Engineer: The target is a DUF2147 domain-containing protein from Alphaproteobacteria.

Target sequence: MKWFSLALVFALSAFGTAQADIVGKSYNTGQSEEVESQSNTLNILFEACDFDATKICGRVTEIILPDGSVLEDDSIMPDGSVLQGSYMIVNLIEEAPGQYRKGRILAPDESLRDEKMKYYGFRVDENADGTITAAGCILTLCPRKLIWSPIN

Starting minibinder sequence: SEEELEEIIEEIMELDEEISLNAFEIYDDAIDAAEEYYGDDPRGLLEFARLLAQHPDPKEAFEAWYESVQ

A model of the two together, with the target as the first chain:
């Protein structure tokens, strides 16, 4: 009886398939080197998308002020929704180990002054040092690549 | 030149938005095809984006293009 219970526990352990390595992890977006002024950064949690668990989404968990403190007030996006808690990144698929493709990132276009937000193509590559390379793309052209640092 | 490249990228940005809105059904397939046949070639990508964005039936244009490159 005890041996069957132990075997059952081991069998249940063997059901686990590895989830994507970034799922359940948080990263800070960091300052853009192309912008010399201090700006806020974001803490992003990657998780299975609420609307499609076969895909990976990035949720904004915190806005980090230039002094390192957390912004306590809600940040309202042009469409009137709250940035904190929203999916800024959607639809990533792990197409190879540590390579995530087909994603979209919601980012303000510098030319947009109206209530519309613009999605760009988005890719993630895991780096050996635990950081990720986050790339904003138009079609397959990804001219902006940034290194996002793990939190913890 | 850097100036020419910036103009190409800007046009691709506009066309990419049009394709993603008006041809959503084929967009993921178009991205796969663009990676396979053009990679990160800006001029090739611009030509491909124009094909899909400026055709009255983007799905038909994509399918015809895909058959032609086989």
């Amino acid at each position: 009886m005890k041996w069957f219970s132990l075997a059952l526990v081991f069998a249940l352990s063997a059901f686990g398939t590895a989830q994507a390595d970034i799922v359940g992890k948080s990263y800070n977006t960091g300052q853009s080197e192309e912008v010399e002024s201090q700006s806020n950064t974001l803490n992003i949690l990657f998780e299975a998308c609420d609307f499609d668990a076969t895909k990976i989404c990035g949720r904004v968990t915190e806005i980090i002020l230039p002094d390192g403190s957390v912004l306590e007030d809600d940040s309202i996006m042009p469409d009137g929704s709250v940035l904190q808690g929203s999916y800024m990144i959607v639809n990533l698929i792990e197409e190879a180990p540590g390579q995530y493709r087909k994603g979209r990132i919601l980012a303000p276009d510098e030319s947009l002054r109206d209530e519309k937000m613009k999605y760009y193509g988005f890719r993630v590559d895991e780096n050996a040092d635990g950081t990720i390379t986050a790339a904003g793309c138009i079609l397959t052209l990804c001219p902006r690549k940034l290194i996002w640092s793990p939190i913890n | 030149s850097e100036e020419e490249l910036e103009e190409i990228i800007e046009e691709i940005m506009e066309l990419d938005e049009e394709i993603s809105l008006n041809a959503f059904e084929i967009y993921d397939d178009a991205i796969d095809a663009a990676e396979e046949y053009y990679g990160d070639d800006p001029r090739g990508l611009l030509e491909f984006a124009r094909l899909l964005a400026q055709h009255p039936d983007p799905k038909e244009a994509f399918e015809a293009w895909y058959e032609s490159v086989q």

Analyst: Every structure and binding outcome here is predicted, and none is measured.

Engineer: What is the expected binding outcome of A34→L in the binder's second helix?

Analyst: Probably improved binding, and this candidate becomes the reference. Alanine only grazes target T140, while leucine also brushes target L139. Elsewhere, binder I9 and P42 gain packing against target P143 and L141 respectively, and binder N22 gains a backbone hydrogen bond to target R104, though binder D16 leaves target L139. The larger side chain may help mainly by adjusting how the binder sits.

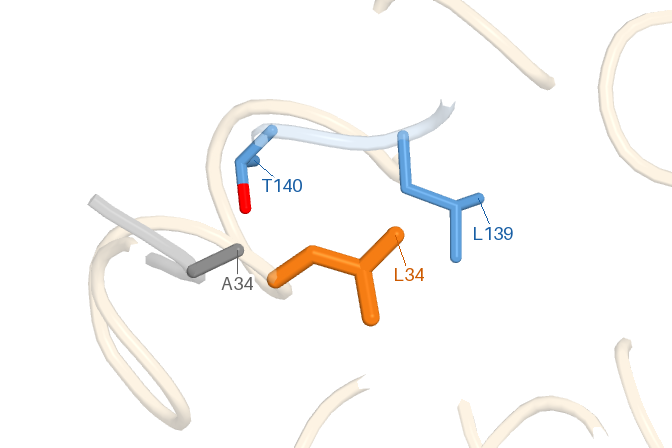
A34→L beside target L139 and T140, with the old side chain gray, the new one orange and target residues blue. These views use one predicted model apiece and draw its polar contacts as dashes; the text counts only contacts that most of the models share.

Engineer: Does I31→N/L45→F, in the second and third helices, leave affinity intact?

Analyst: No, predicted affinity drops sharply. In the reference, binder I31 rests on target L139 and T140, and binder L45 on target L139 and L141. The candidate cannot be placed reliably. Adding polarity and bulk at this largely nonpolar loop may spoil the fit, but this pair alone cannot apportion the blame.

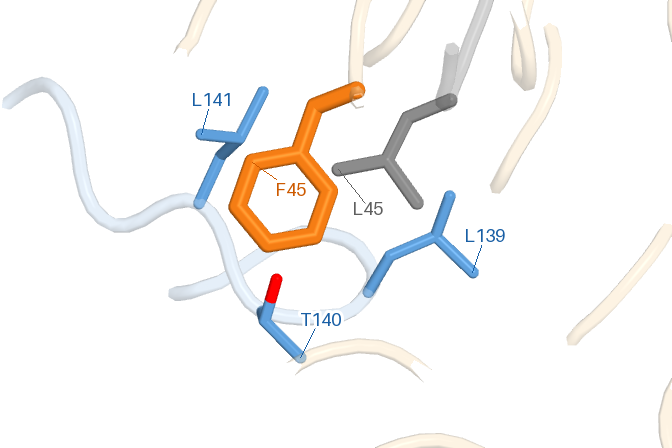
L45→F with target L139, T140 and L141.

Engineer: Is N22→D/P42→W likely to hurt the interaction?

Analyst: Yes, it is predicted to hurt. Binder loop position 22 loses its backbone hydrogen bond to target R104, and position 42, in the third helix, loses target L141. Neither new residue finds a lasting partner. The binder shifts, and fresh packing on target L139 and T140 apparently fails to compensate.

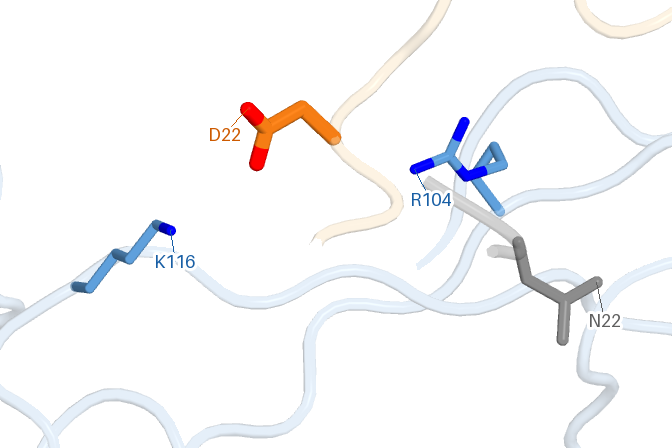
N22→D with target R104 and K116, the old binder laid onto the new pose.

Engineer: Does I31→T undermine what the reference already does well?

Analyst: No, it keeps pace in the predictions, though it is not adopted. Isoleucine's packing on target L139 and T140 gives way to a faint contact with target K102, suggesting that this packing is dispensable.

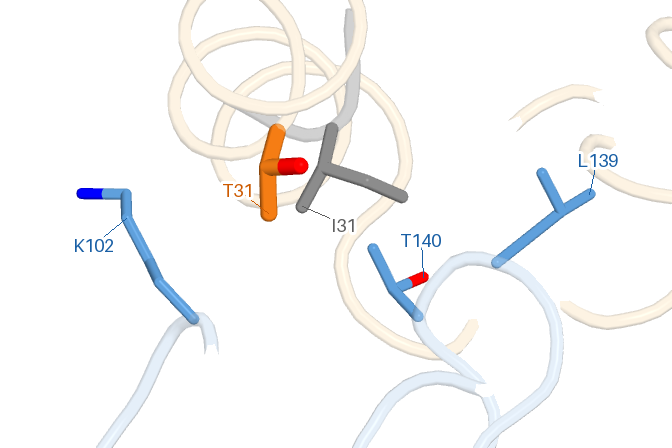
I31→T with target K102, L139 and T140.

Engineer: Can D16→L/E35→N be regarded as beneficial for engaging the target?

Analyst: No, it is predicted to be detrimental. In the first helix, binder position 16 trades a salt bridge with target K118 and contact with target I138 for packing on target L139. In the second, position 35 loses its salt bridge with target R123 and merely skims target T140. The bond from binder N22 to target R104 also goes. Either replacement could be responsible.

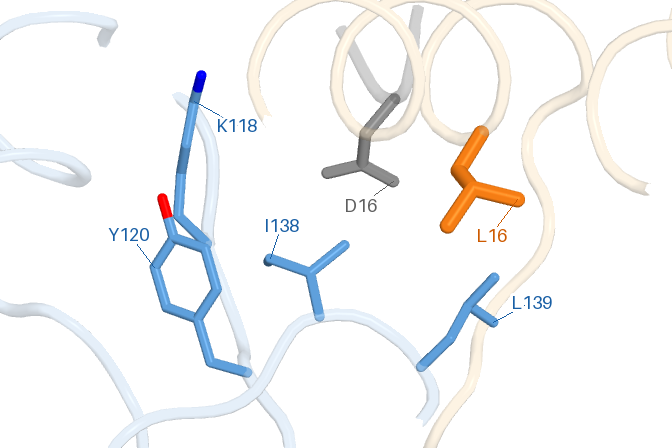
D16→L with target K118, Y120, I138 and L139.

Engineer: What binding outcome is expected from N22→K/D32→E?

Analyst: Probably diminished binding. Binder K22 does not keep the backbone bond to target R104. In the second helix, binder D32 forms a salt bridge with target K102, which the longer glutamate hardly reaches, so matching charge alone may be insufficient. The pose also moves, gaining contacts at target Y120 but giving up some at target L141 and P143.

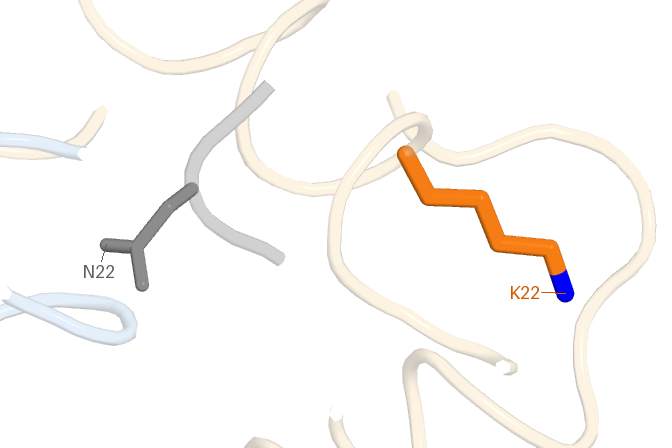
N22→K, with the old binder laid onto the new pose.

Engineer: Does affinity survive D32→S/G39→D?

Analyst: No, computed affinity drops. Serine cannot supply the salt bridge to target K102, and binder loop position 39 loses its backbone hydrogen bond to target T140. Glycine may permit a backbone shape that aspartate resists, although the two effects are not separated.

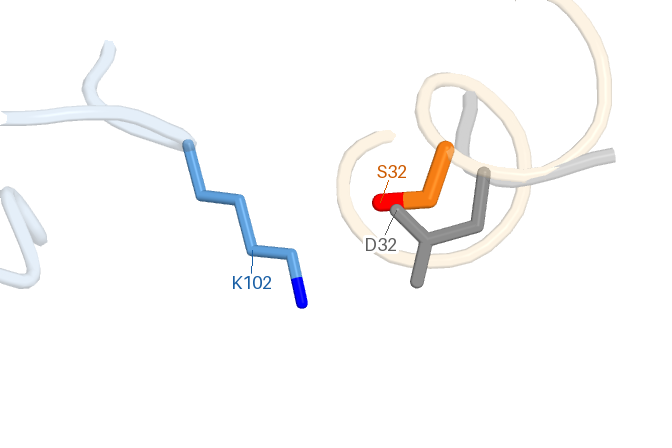
D32→S with target K102.

Engineer: Is N22→K/G39→H likely to harm the interaction?

Analyst: Yes, weaker binding is expected. The backbone bonds to target R104 and T140 both disappear, with no stable contact from either new residue. In a shifted pose, binder F24 meets target R104 and Y119, but packing on target L139, L141 and P143 is reduced. Those losses plausibly outweigh the gains.

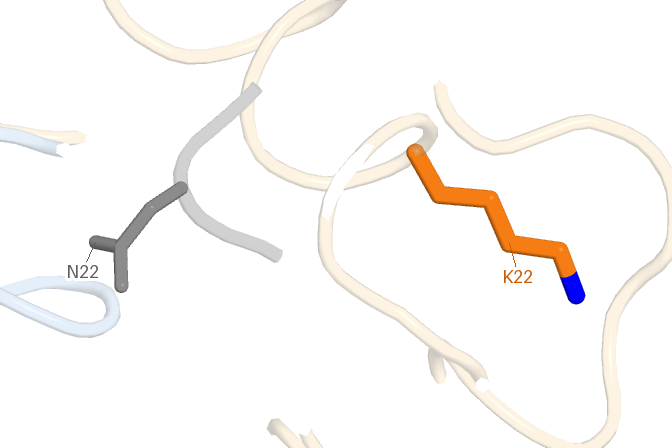
N22→K, with the old binder superimposed on this candidate's pose.

Engineer: Does E35→Q undermine the reference?

Analyst: No, predicted binding holds level, and the reference stays. Glutamine keeps glutamate's length without its charge, exchanging the salt bridge with target R123 for packing on target T140. That bridge therefore seems optional.

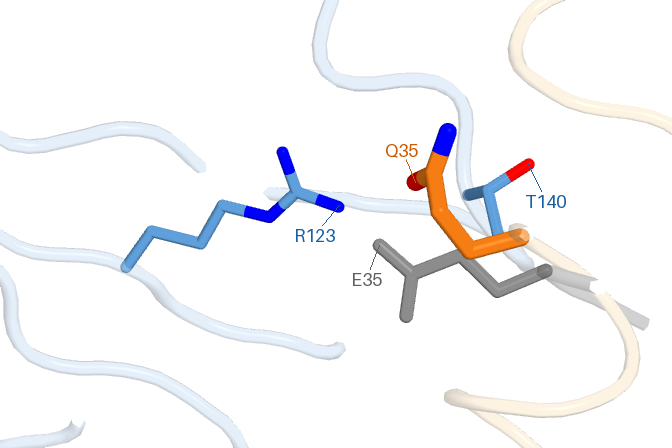
E35→Q with target R123 and T140.

Engineer: Can Y27→F, in the loop before the binder's second helix, be counted as beneficial?

Analyst: No, it is predicted to be inconsequential and is not kept. Without its hydroxyl, the ring lies against target L139 instead of target R104, while binder I31 loses contact with that leucine. Binder E17 also comes near the like-charged target E110. The rearrangement appears to bring no net benefit.

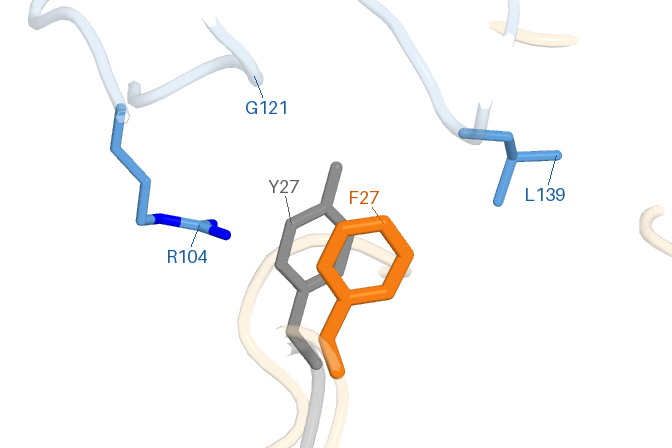
Y27→F with target R104, G121 and L139.

Engineer: What is the expected outcome of L45→R?

Analyst: Probably greatly diminished binding. Binder L45 sits against target L139 and L141, and with arginine no dependable pose emerges. A likely reason is that two leucines offer nothing to offset the cost of burying a charge.

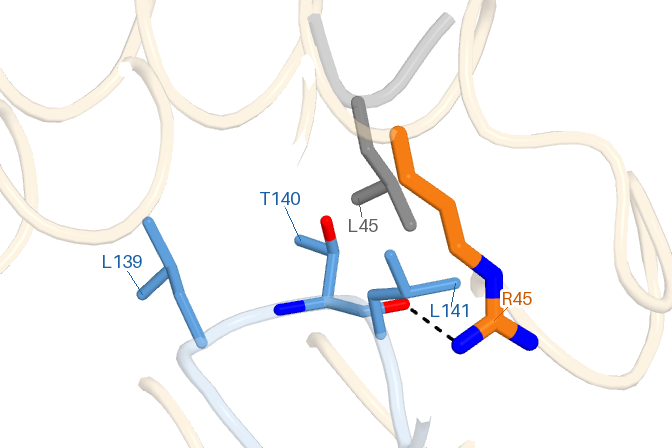
L45→R with target L139, T140 and L141.

Engineer: Does D32→F/E35→D leave affinity intact?

Analyst: No, modelled affinity falls steeply. The original acids pair with target K102 and R123 respectively. Phenylalanine removes one charge and aspartate shortens the other's reach, which could disrupt both bridges, but the candidate's placement is too uncertain to tell.

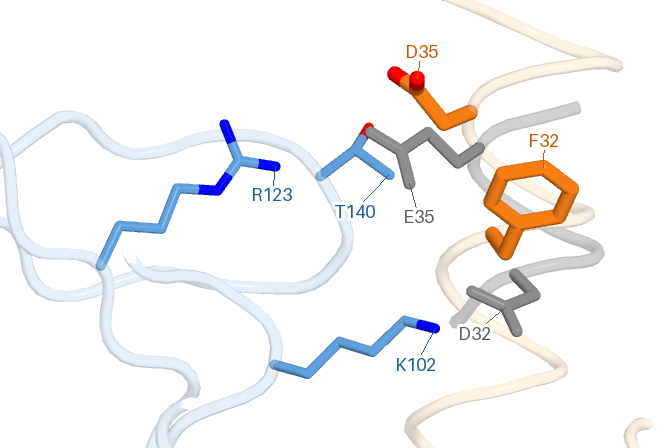
D32→F/E35→D with target K102, R123 and T140.

Engineer: Is E17→W, in the first helix, likely to hurt?

Analyst: Yes, it is expected to weaken binding. Glutamate lightly touches target K118, whereas tryptophan lies on target L139. Binder L34 and F48 also settle against that leucine, but binder P42 loses target L141. The contacts do not clearly explain the decline; extra nonpolar packing is evidently no guarantee.

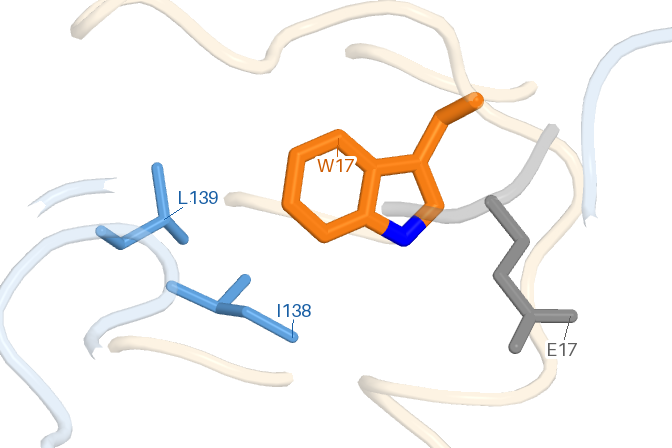
E17→W with target I138 and L139, the old binder laid onto the new pose.

Engineer: Does L45→F alone undermine the reference?

Analyst: Yes, predicted binding suffers. Phenylalanine still reaches target L139 and L141, but the binder moves and its N22 loses the bond to target R104. Leucine's size and shape seem to matter alongside its hydrophobicity. The decline is milder than with I31→N/L45→F, suggesting that asparagine adds harm in that pair.

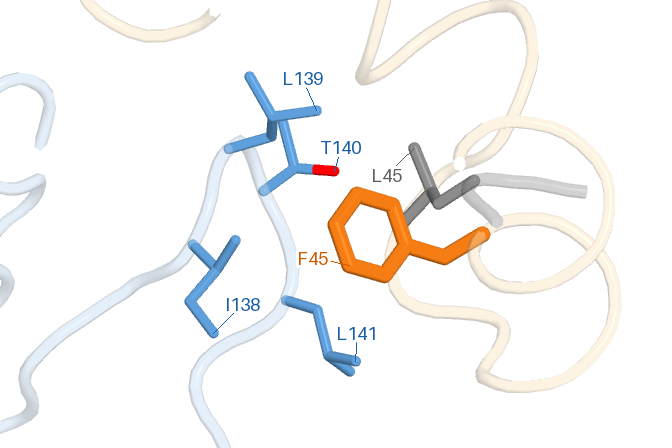
L45→F with target I138, L139, T140 and L141.

Engineer: Can D16→L/Y27→G be regarded as beneficial?

Analyst: Yes, it is predicted to be beneficial and becomes the reference. Binder L16 again gives up target K118 and I138 for target L139, while binder G27 only grazes target R104. Binder A23 takes over from N22 in making a backbone bond to that arginine, and nestles against target Y119 and Y120. Binder E35 loses its salt bridge.

Removing the ring may let the binder's loop settle against the target's strands. Since D16→L also appears in a poorer candidate, its partner replacement matters, but neither change here earns the credit alone.

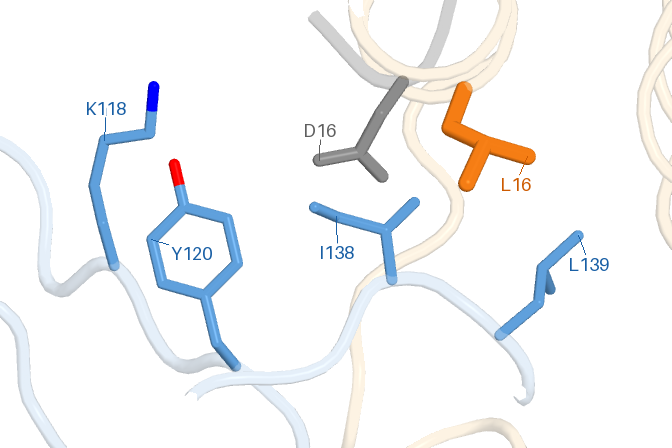
D16→L near target K118, Y120, I138 and L139.

Engineer: What binding outcome is expected from P42→L?

Analyst: Probably much weaker binding. Proline rests on target L141, and the leucine candidate has no trustworthy placement. Both are nonpolar, so proline's compact ring or its restraint on the third helix's backbone may be what counts. That would also fit the poorer candidate containing P42→W.

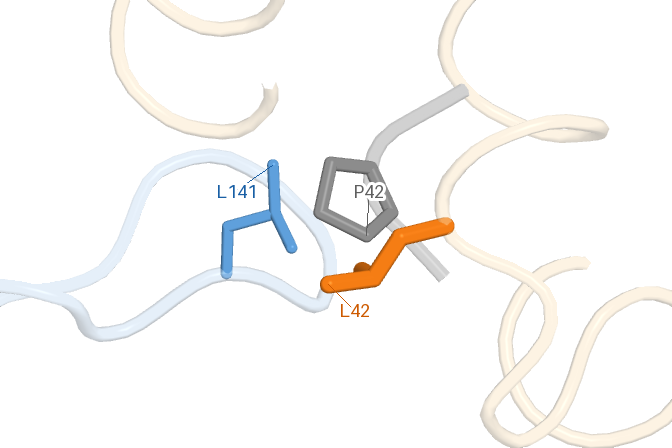
P42→L with target L141.

Engineer: Does F24→M/D28→W preserve affinity?

Analyst: No, predicted affinity plunges. Binder loop residue F24 lies against target V90, R104 and Y119. Binder D28, in the second helix, contacts target K102 and forms a salt bridge with target R104. No reliable pose remains. Putting a bulky, neutral ring beside those basic residues is a plausible cause, though this pair does not isolate it.

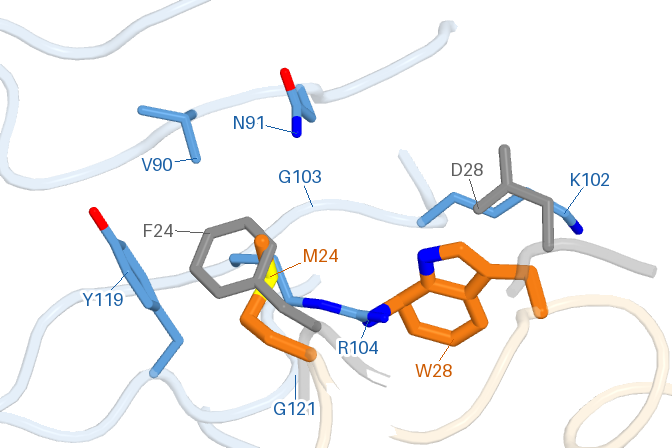
F24→M/D28→W with target residues including V90, K102, R104 and Y119.

Engineer: Is L16→K likely to hurt the interaction?

Analyst: Yes, severely, according to the prediction. Leucine covers target L139, and lysine leaves the binder without a convincing pose. Earlier designs accommodate aspartate here, so the trouble may be specifically a positive charge near target K118, together with lost nonpolar contact.

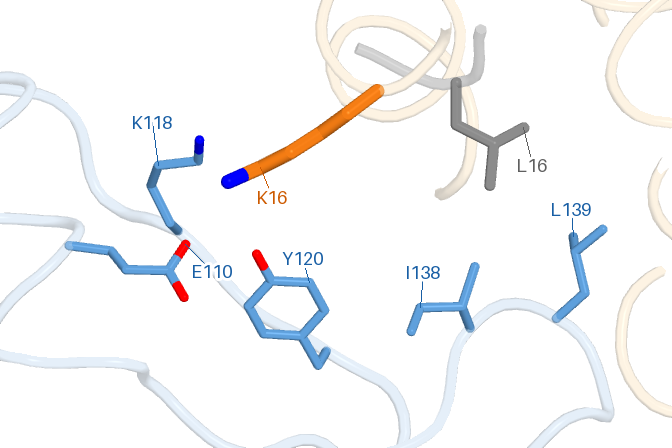
L16→K with target E110, K118, Y120, I138 and L139, the candidate laid onto the earlier design's pose.

Engineer: Does I12→L/F24→M undermine what the reference does well?

Analyst: No, it builds on it, with better predicted binding, and both replacements are kept. Binder L12, in the first helix, retains target I138, and binder M24 retains target V90, R104 and Y119. Binder E35 regains its bridge to target R123. With the same partners at both replaced positions, a subtly better fit is only an inference. Methionine's acceptance here points to D28→W as the likelier problem in the earlier pair.

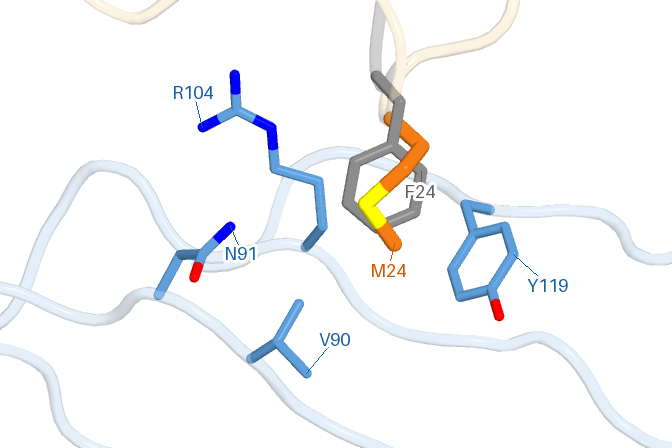
F24→M with target V90, N91, R104 and Y119.

Engineer: Which design is best overall?

Analyst: The one carrying I12→L/D16→L/F24→M/Y27→G/A34→L. It is predicted to bind far better than the start, with a confidently modelled interface.

Final sequence: SEEELEEIIEELMELLEEISLNAMEIGDDAIDALEEYYGDDPRGLLEFARLLAQHPDPKEAFEAWYESVQ

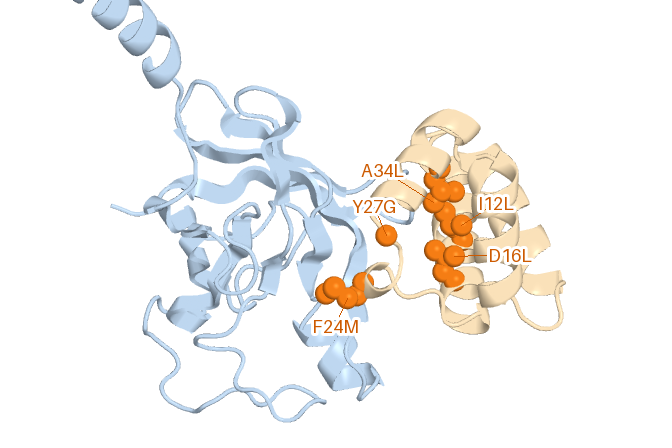
The final complex, with the target pale blue, the binder pale orange and side chains that differ from the start as orange spheres.

Engineer: What does this target want from a binder?

Analyst: The predictions favor well-fitted nonpolar side chains along the target loop from I138 to P143. Binder L12 and M13 meet target I138, binder L16 and L45 meet target L139, binder P42 and L45 meet target L141, and binder I9 meets target P143.

Along the target's strands, they favor a close-lying binder loop, with A23 and I26 making backbone bonds to target R104 and nonpolar M24 against target V90 and Y119. Glycine at binder position 27 works in combination with leucine at 16.

They also favor keeping binder D28 and D32 opposite target R104 and K102, and binder G39 beside target T140, although that evidence comes from paired replacements. Binder E17 supplies another acid, bridging target K116 and K118. Binder positions 31 and 35 appear more forgiving, accepting threonine and glutamine respectively.

The predictions argue against positive charge at binder positions 16 and 45, aromatic bulk at 17, 45 and probably 28, and giving up the proline at 42.